Recognition of a helical DUF465 protein by a nanobody

A helical surface that mixes hydrocarbon with charge poses a double problem. A binder must cover the nonpolar side chains closely enough to exclude water, without stranding the charged groups beside them. The surface in this case belonged to a DUF465 domain-containing protein from Rhodocyclales, and the binder was a nanobody of 126 residues. All structures and outcomes described here came from computational prediction and assessment of the interface, with nothing measured.

Target sequence: MSDMFEEAINLRHRLDVLRAEHRELDNAISRLSCAPDEDELAMRRLKKRKLIVRDRITLIERVLRPESPA

Starting nanobody: QVQLVESGGGLVQAGGSLRLSCAASGNTSGVVLVGWYRQTPGSQRELVATINLAIPDSAGNTNYVDSVKGRFTISGDNAKNTVYLQMSSLKPEDTAVYYCNLEKLDLELVRLYEYWGQGTQVTVSS

Co-folded model of the target and the binder:
Amino acid sequence: MSDMFEEAINLRHRLDVLRAEHRELDNAISRLSCAPDEDELAMRRLKKRKLIVRDRITLIERVLRPESPA
Amino acid sequence: QVQLVESGGGLVQAGGSLRLSCAASGNTSGVVLVGWYRQTPGSQRELVATINLAIPDSAGNTNYVDSVKGRFTISGDNAKNTVYLQMSSLKPEDTAVYYCNLEKLDLELVRLYEYWGQGTQVTVSS
Repeated sequence: MSDMFEEAINLRHRLDVLRAEHRELDNAISRLSCAPDEDELAMRRLKKRKLIVRDRITLIERVLRPESPA
Repeated sequence: QVQLVESGGGLVQAGGSLRLSCAASGNTSGVVLVGWYRQTPGSQRELVATINLAIPDSAGNTNYVDSVKGRFTISGDNAKNTVYLQMSSLKPEDTAVYYCNLEKLDLELVRLYEYWGQGTQVTVSS
């Protein structure tokens, strides 16, 4: 039986990991765009992954932030 | 899929106490928010209390509607996949069907899913 509290508690750690991944994807995209023999498919895969990671970050940030900041 | 089963409702005299339970079963990975809502005939469901499981208890992870503050307490039991609503100093206006609501985060699909229980009746007599 899964413990639903265990996964939820780890969301801050997962957010840190995703933020680091987002930065690494930015760096990889920068390096690839400066190369003379640019691989267009690799660039599109990196950009697609970056969007997914950004959307995941946004979703976790929404969950960790109270909806009514009064 | 997640199934929610509420229990602990019933008939109680004004000033009395009840503890509602919301037991979650099925694929409970990714649950982040659990709440209690209540509804009387002819009205919309009203939020009563929430607990955000992604926030530590010490950082303030519960929220209550003003009419129940100081009387109701929401809490969780890690070992039982269960969230409770401890209701004290009950008043006739607390009479309603109480529903458990659960939000589940799926990071792979970037989605929040919402699940409801079938409800438990609480009746507070004068």

Residues are numbered sequentially along each chain, without an antibody numbering scheme. In the starting model, the nanobody's CDR1 and CDR2 loops met the target's M4, F5, E7, A8 and V63, while CDR3 lay against its L11, D55, R56, L59 and I60. Every mutation was in the nanobody, and each mutant was built from and compared with the current lead, initially the starting design.

The A54F, L107E, L112F mutant showed reduced predicted binding. No reliable complex emerged, so only the former contacts offered clues. A54 in CDR2 had rested on target A8, and L112 in CDR3 on target L59, where aromatic rings may have been too bulky. L107, also in CDR3, had lain against target R56 and I60, a largely hydrocarbon contact that a carboxylate would serve poorly.

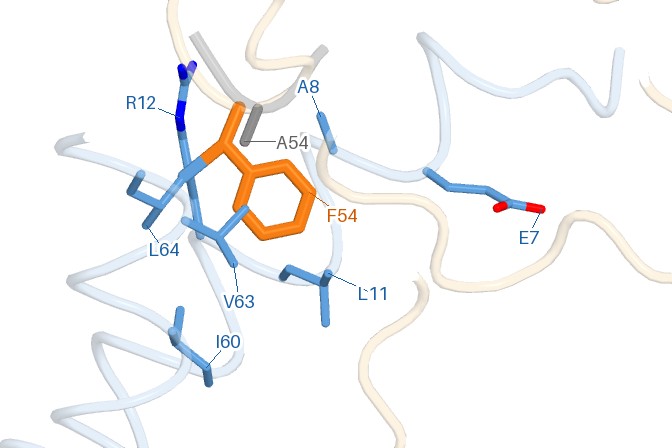
A54F near target A8, L11 and V63, with the old side chain in gray, the new one in orange and target residues in blue. Throughout, dashed lines are the polar contacts of just the one model drawn; the discussion ignores those that don't recur across predictions.

For V31A, N52H and L107I together, affinity was estimated to be close to that of the current lead, which was retained. A31 in CDR1 still touched target M4. H52 in CDR2 preserved the hydrogen bond to the backbone of target V63 and also leaned on that residue. I107 kept the leucine's contacts, including a backbone hydrogen bond to target R56, and reached target R14. These and small additions elsewhere brought no net advantage.

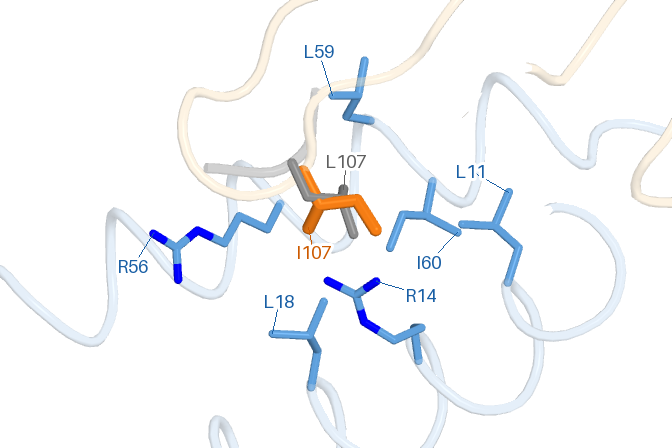
L107I among target R14, R56 and I60.

The combination T28S, L105F and L107E was evaluated, and the prediction was unfavorable. The mutant could not be placed with confidence. T28 in CDR1 had only grazed the target, so suspicion fell more on CDR3, where a rigid ring replaced the leucine lying on target L11 and L59, and position 107 again acquired a charge.

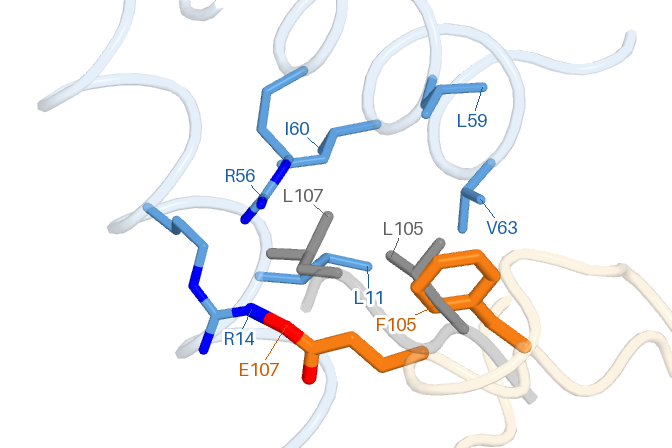
L105F and L107E beside target L11, R56, L59 and I60.

T28D, on the computed evidence, made little difference to binding and was set aside. Threonine had brushed target S2 and M4, and aspartate brushed only M4. Elsewhere, framework N78 gained contact with target D3, while V31 and L107 each lost a contact. Position 28 seemed peripheral enough to tolerate a charge.

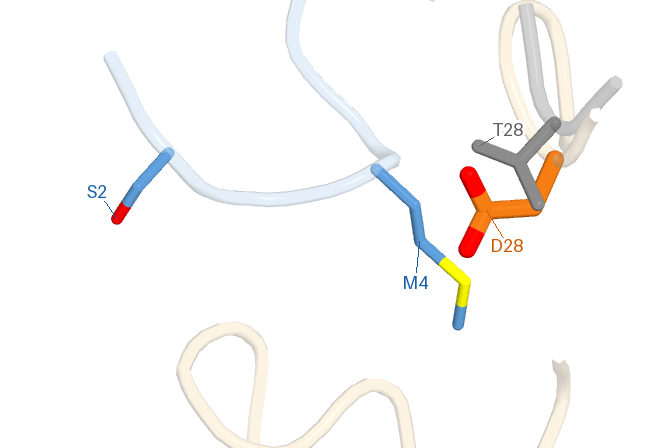
T28D near target S2 and M4.

Together, G30A, L53A, L107I and V110S were predicted to weaken the interaction. No dependable binding mode was found. G30 in CDR1 had made a backbone hydrogen bond to target E7, which may rely on glycine's conformational freedom. L53 in CDR2 had touched target M4 and F5, and V110 in CDR3 had covered target D55 and L59, a task less suited to a small polar serine. The effects could not be separated.

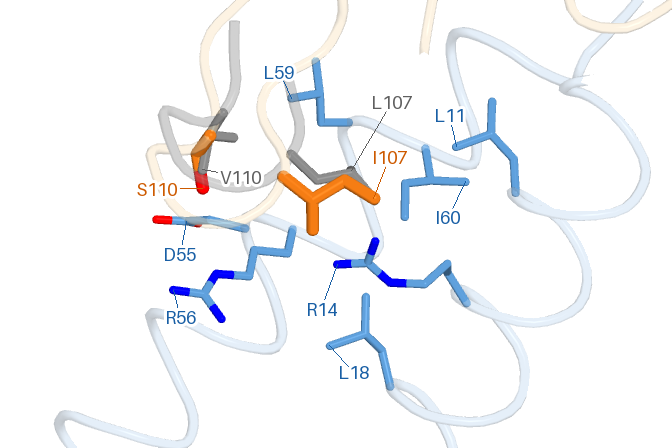
L107I and V110S alongside target D55, R56, L59 and I60.

The G30R, I55V, L105F mutant showed weaker modelled binding. It too lacked a credible pose. I55 in CDR2 had scarcely reached target L64, whereas the other mutations removed the glycine bonded to target E7 and put a ring against target L11 and L59. Arginine might seem a natural partner for E7, but it did not rescue this combination.

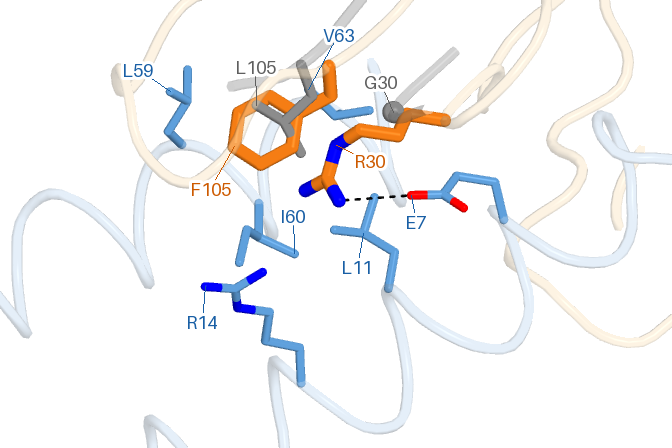
L105F and G30R near target E7, L11 and L59.

With L53G, affinity was estimated to be higher than that of the current lead, and the mutant took its place. Leucine had pressed on target M4 and F5, whereas glycine only skimmed target F5, A8 and I9. However, V31 and V34 of the nanobody now both reached F5, and N78 met target D3. Removing the side chain apparently let its neighbors settle around the aromatic ring. Since alanine had appeared only with other mutations, it remained unclear whether smallness sufficed or glycine's flexibility also mattered.

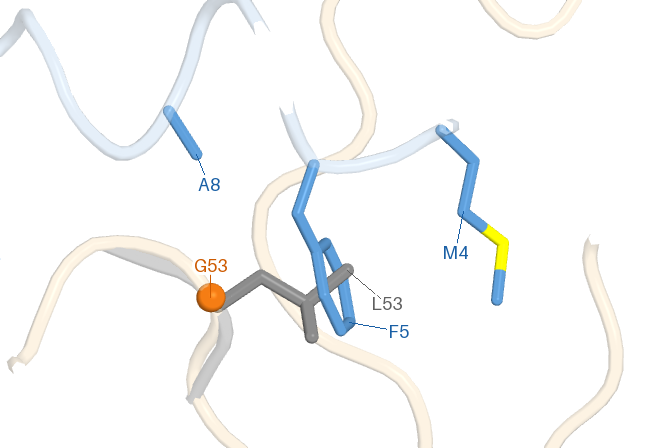
L53G beside target M4, F5 and A8.

Evaluation of L33R, G53L, E103L and E114D gave an unfavorable prediction. R33 in CDR1 formed a hydrogen bond to the backbone of target V63, where leucine had only grazed target F5. The restored L53 touched F5, but V31 and V34 lost their hold on it, and A54 shifted from target A8 to L11. Positions 103 and 114 in CDR3 made no lasting contact before or after. The pattern supported the idea that bulk at 53 displaced more useful packing.

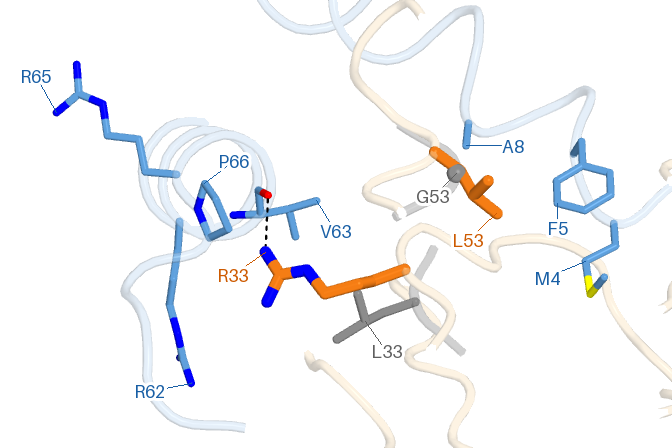
G53L and L33R near target F5, A8 and V63.

S29R, L105M and L107I amounted to a predicted gain for binding, and all three entered the current lead. In CDR1, S29 had hardly touched target E7, but arginine lay against it and formed a salt bridge. M105 kept the leucine's contacts with target L11 and L59 and extended to I60 and V63, plausibly because its unbranched chain could thread between them. I107 again added target R14. The credit belonged to the set, although L107I had earlier been part of a neutral mutant.

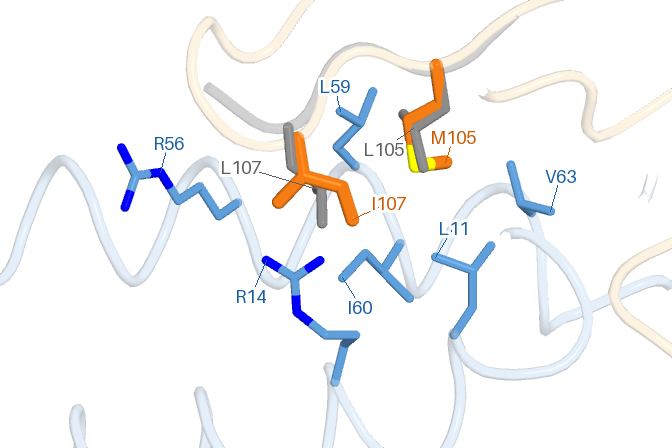
L107I and L105M against target L11, R14, L59, I60 and V63.

Combining V31I, G53F and M105Y greatly weakened the predicted interaction. I31 retained target M4 and F5, and F53 touched F5, but V34 was again parted from that ring. Y105 kept only target L11 of methionine's partners. G30 also lost its hydrogen bond to target E7 and A54 its contact with target A8, while L112 picked up target R62. The new rings probably kept the two surfaces from closing together.

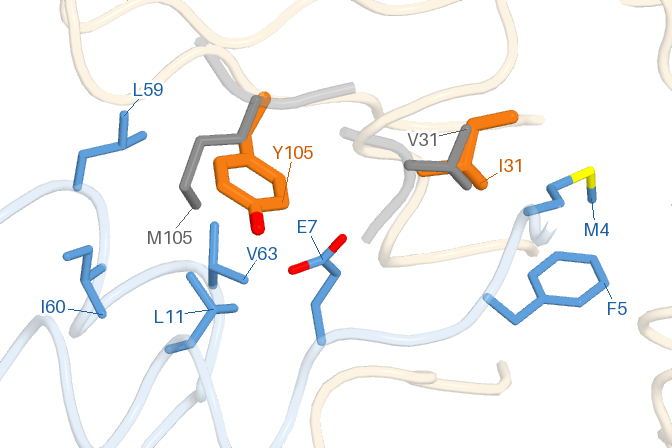
M105Y and V31I near target M4, F5, L11 and L59.

The V31M, I51M, A54I mutant showed sharply reduced binding in the calculations. M31 still met target M4 and F5, and M51 in CDR2 made fuller contact with F5 than isoleucine had. I54 left alanine's site on target A8 and L11 for target V63 and L64. A hydrogen bond to the target's M4 backbone passed from framework N81 to N78. Position 54 may have had little spare room, but the contacts did not clearly explain so large a loss.

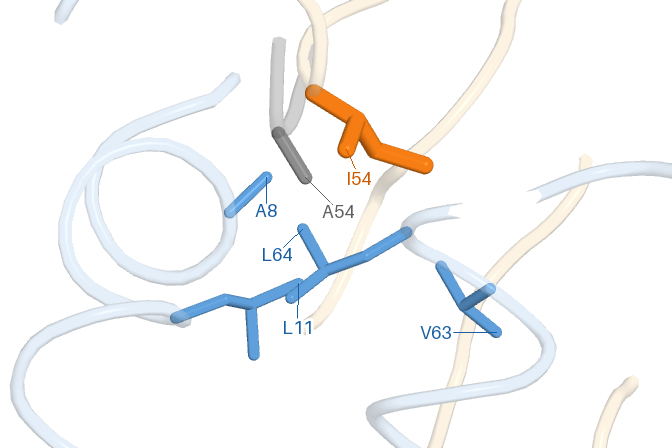
A54I among target A8, L11, V63 and L64.

For M105L, I107E and V110I, estimated affinity fell far below that of the current lead. L105 gave up target I60 and V63, and I110 only skirted target R56 and L59, where valine had rested on D55 and L59. E107 lost both the packing and the backbone hydrogen bond of isoleucine. Rather than pairing with target R14 or R56, it lay near target E7, a likely source of repulsion.

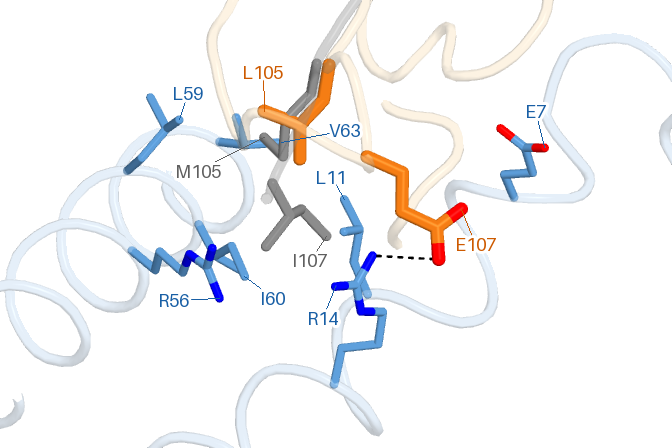
M105L and I107E near target E7, L11, R56 and I60.

When T28D, L33K, T50V and E103L were evaluated together, the prediction was favorable, and this mutant became the current lead. K33 traded leucine's slight touch on target F5 for packing on target V63 and E67, with a salt bridge to E67. Lysine suited such a site, having a hydrocarbon stem and a charged tip. V50 in CDR2 also met E67, where threonine had made no stable contact. D28 stayed marginal and L103 stayed clear of the target, so the contacts around E67 were the likeliest source of the gain.

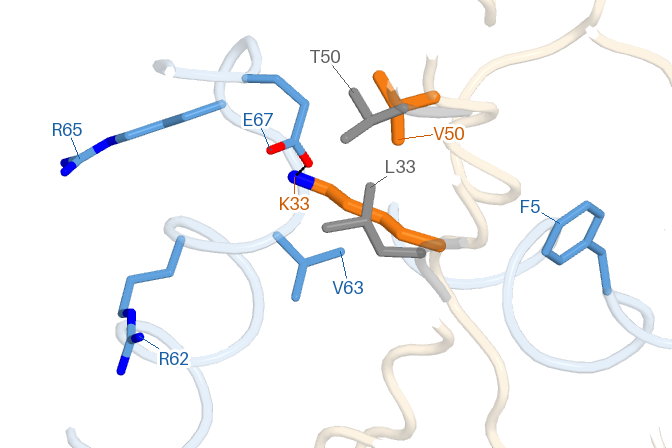
L33K and T50V near target V63 and E67.

The set K33L, G53L, I107L and V110T represented a large predicted loss. No trustworthy complex was obtained. The mutations removed the charge paired with target E67, returned bulk beside target F5, and put a hydroxyl where valine had met target L59. Leucine at 107 had served in earlier leads and seemed the least likely cause.

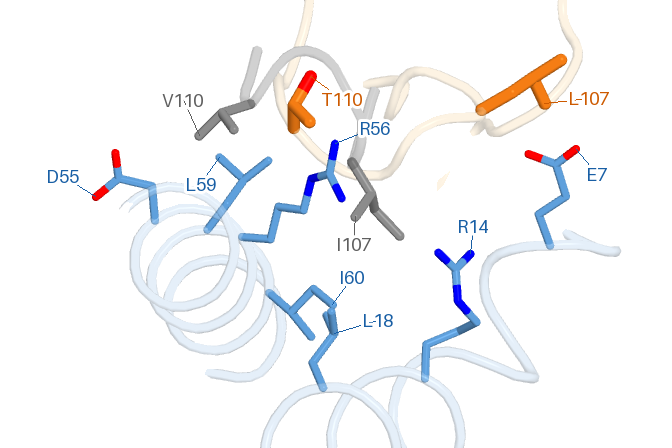
I107L and V110T near target D55, R56, L59 and I60, with the mutant laid onto the earlier design's pose.

V32A was predicted to weaken the interaction severely. Alanine at this CDR1 position still touched target V63, as valine had, so the contacts alone did not account for the result. Valine's two methyl groups may have filled space at the interface or supported the shape of the loop.

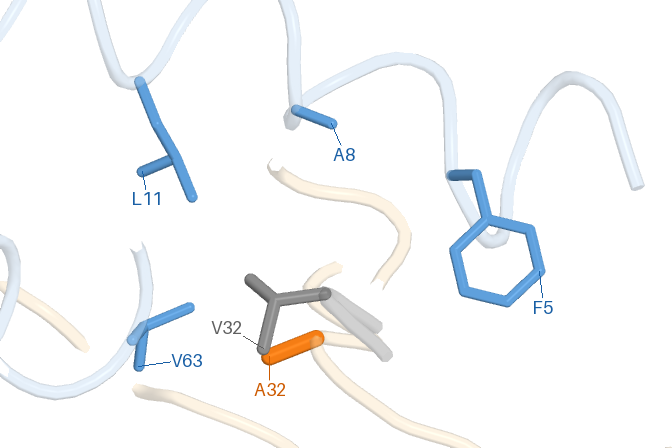
V32A near target F5, A8, L11 and V63.

The K33Q, N52Y, I107M, L112W mutant showed much poorer predicted binding. Its placement was too uncertain to reveal new contacts. Glutamine could not maintain the salt bridge to target E67, and methionine changed the shape presented to target R56 and I60. Tyrosine and tryptophan may have crowded the sites at target V63 and L59, respectively.

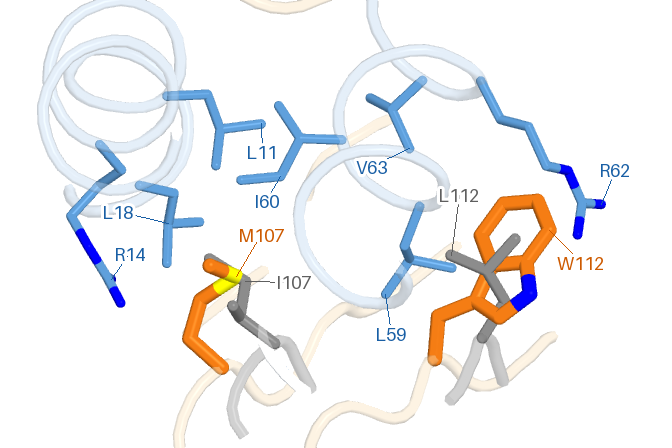
I107M and L112W near target R14, L59, I60 and R62, with the mutant superposed on the earlier design's pose.

The best design overall thus carried T28D, S29R, L33K, T50V, L53G, E103L, L105M and L107I. It was predicted to bind far better than the starting nanobody, with moderate confidence in the modelled interface.

Final nanobody: QVQLVESGGGLVQAGGSLRLSCAASGNDRGVVKVGWYRQTPGSQRELVAVINGAIPDSAGNTNYVDSVKGRFTISGDNAKNTVYLQMSSLKPEDTAVYYCNLLKMDIELVRLYEYWGQGTQVTVSS

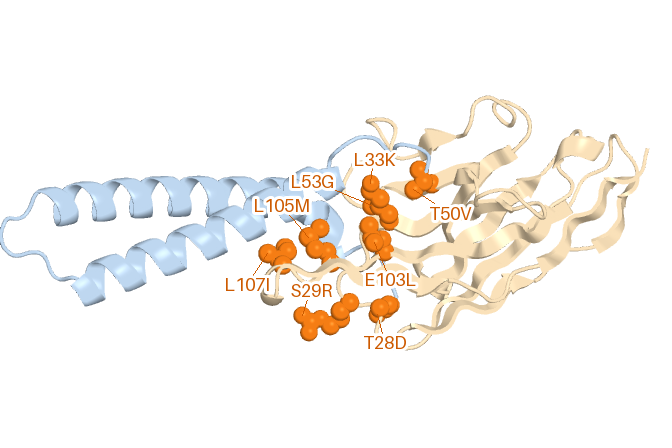
The whole final complex, with the target in pale blue, the nanobody in pale orange and side chains that differ from the start as orange spheres.

The predictions favored a closely fitted aliphatic center with positive charges at its edges. On the nanobody, this meant flexible M105 across target L11, L59, I60 and V63, isoleucine or leucine at 107 against target R56 and I60, and V110 and L112 on target L59. Glycine at 53 appeared to let V31 and V34 close on target F5, and valine at 32 was strongly preferred to alanine beside target V63. Nanobody R29 and K33 paired with target E7 and E67, while G30, N52, I107 and E108 supplied hydrogen bonds involving backbone atoms.

The clearest things to avoid were shrinking V32 and restoring leucine at 53, since single mutations tested both positions. From combined mutations, the predictions also argued, less decisively, against aromatic rings at 53, 105 or 112, bulk at 54, glutamate at 107, polar residues at 110, and replacement of G30 or K33.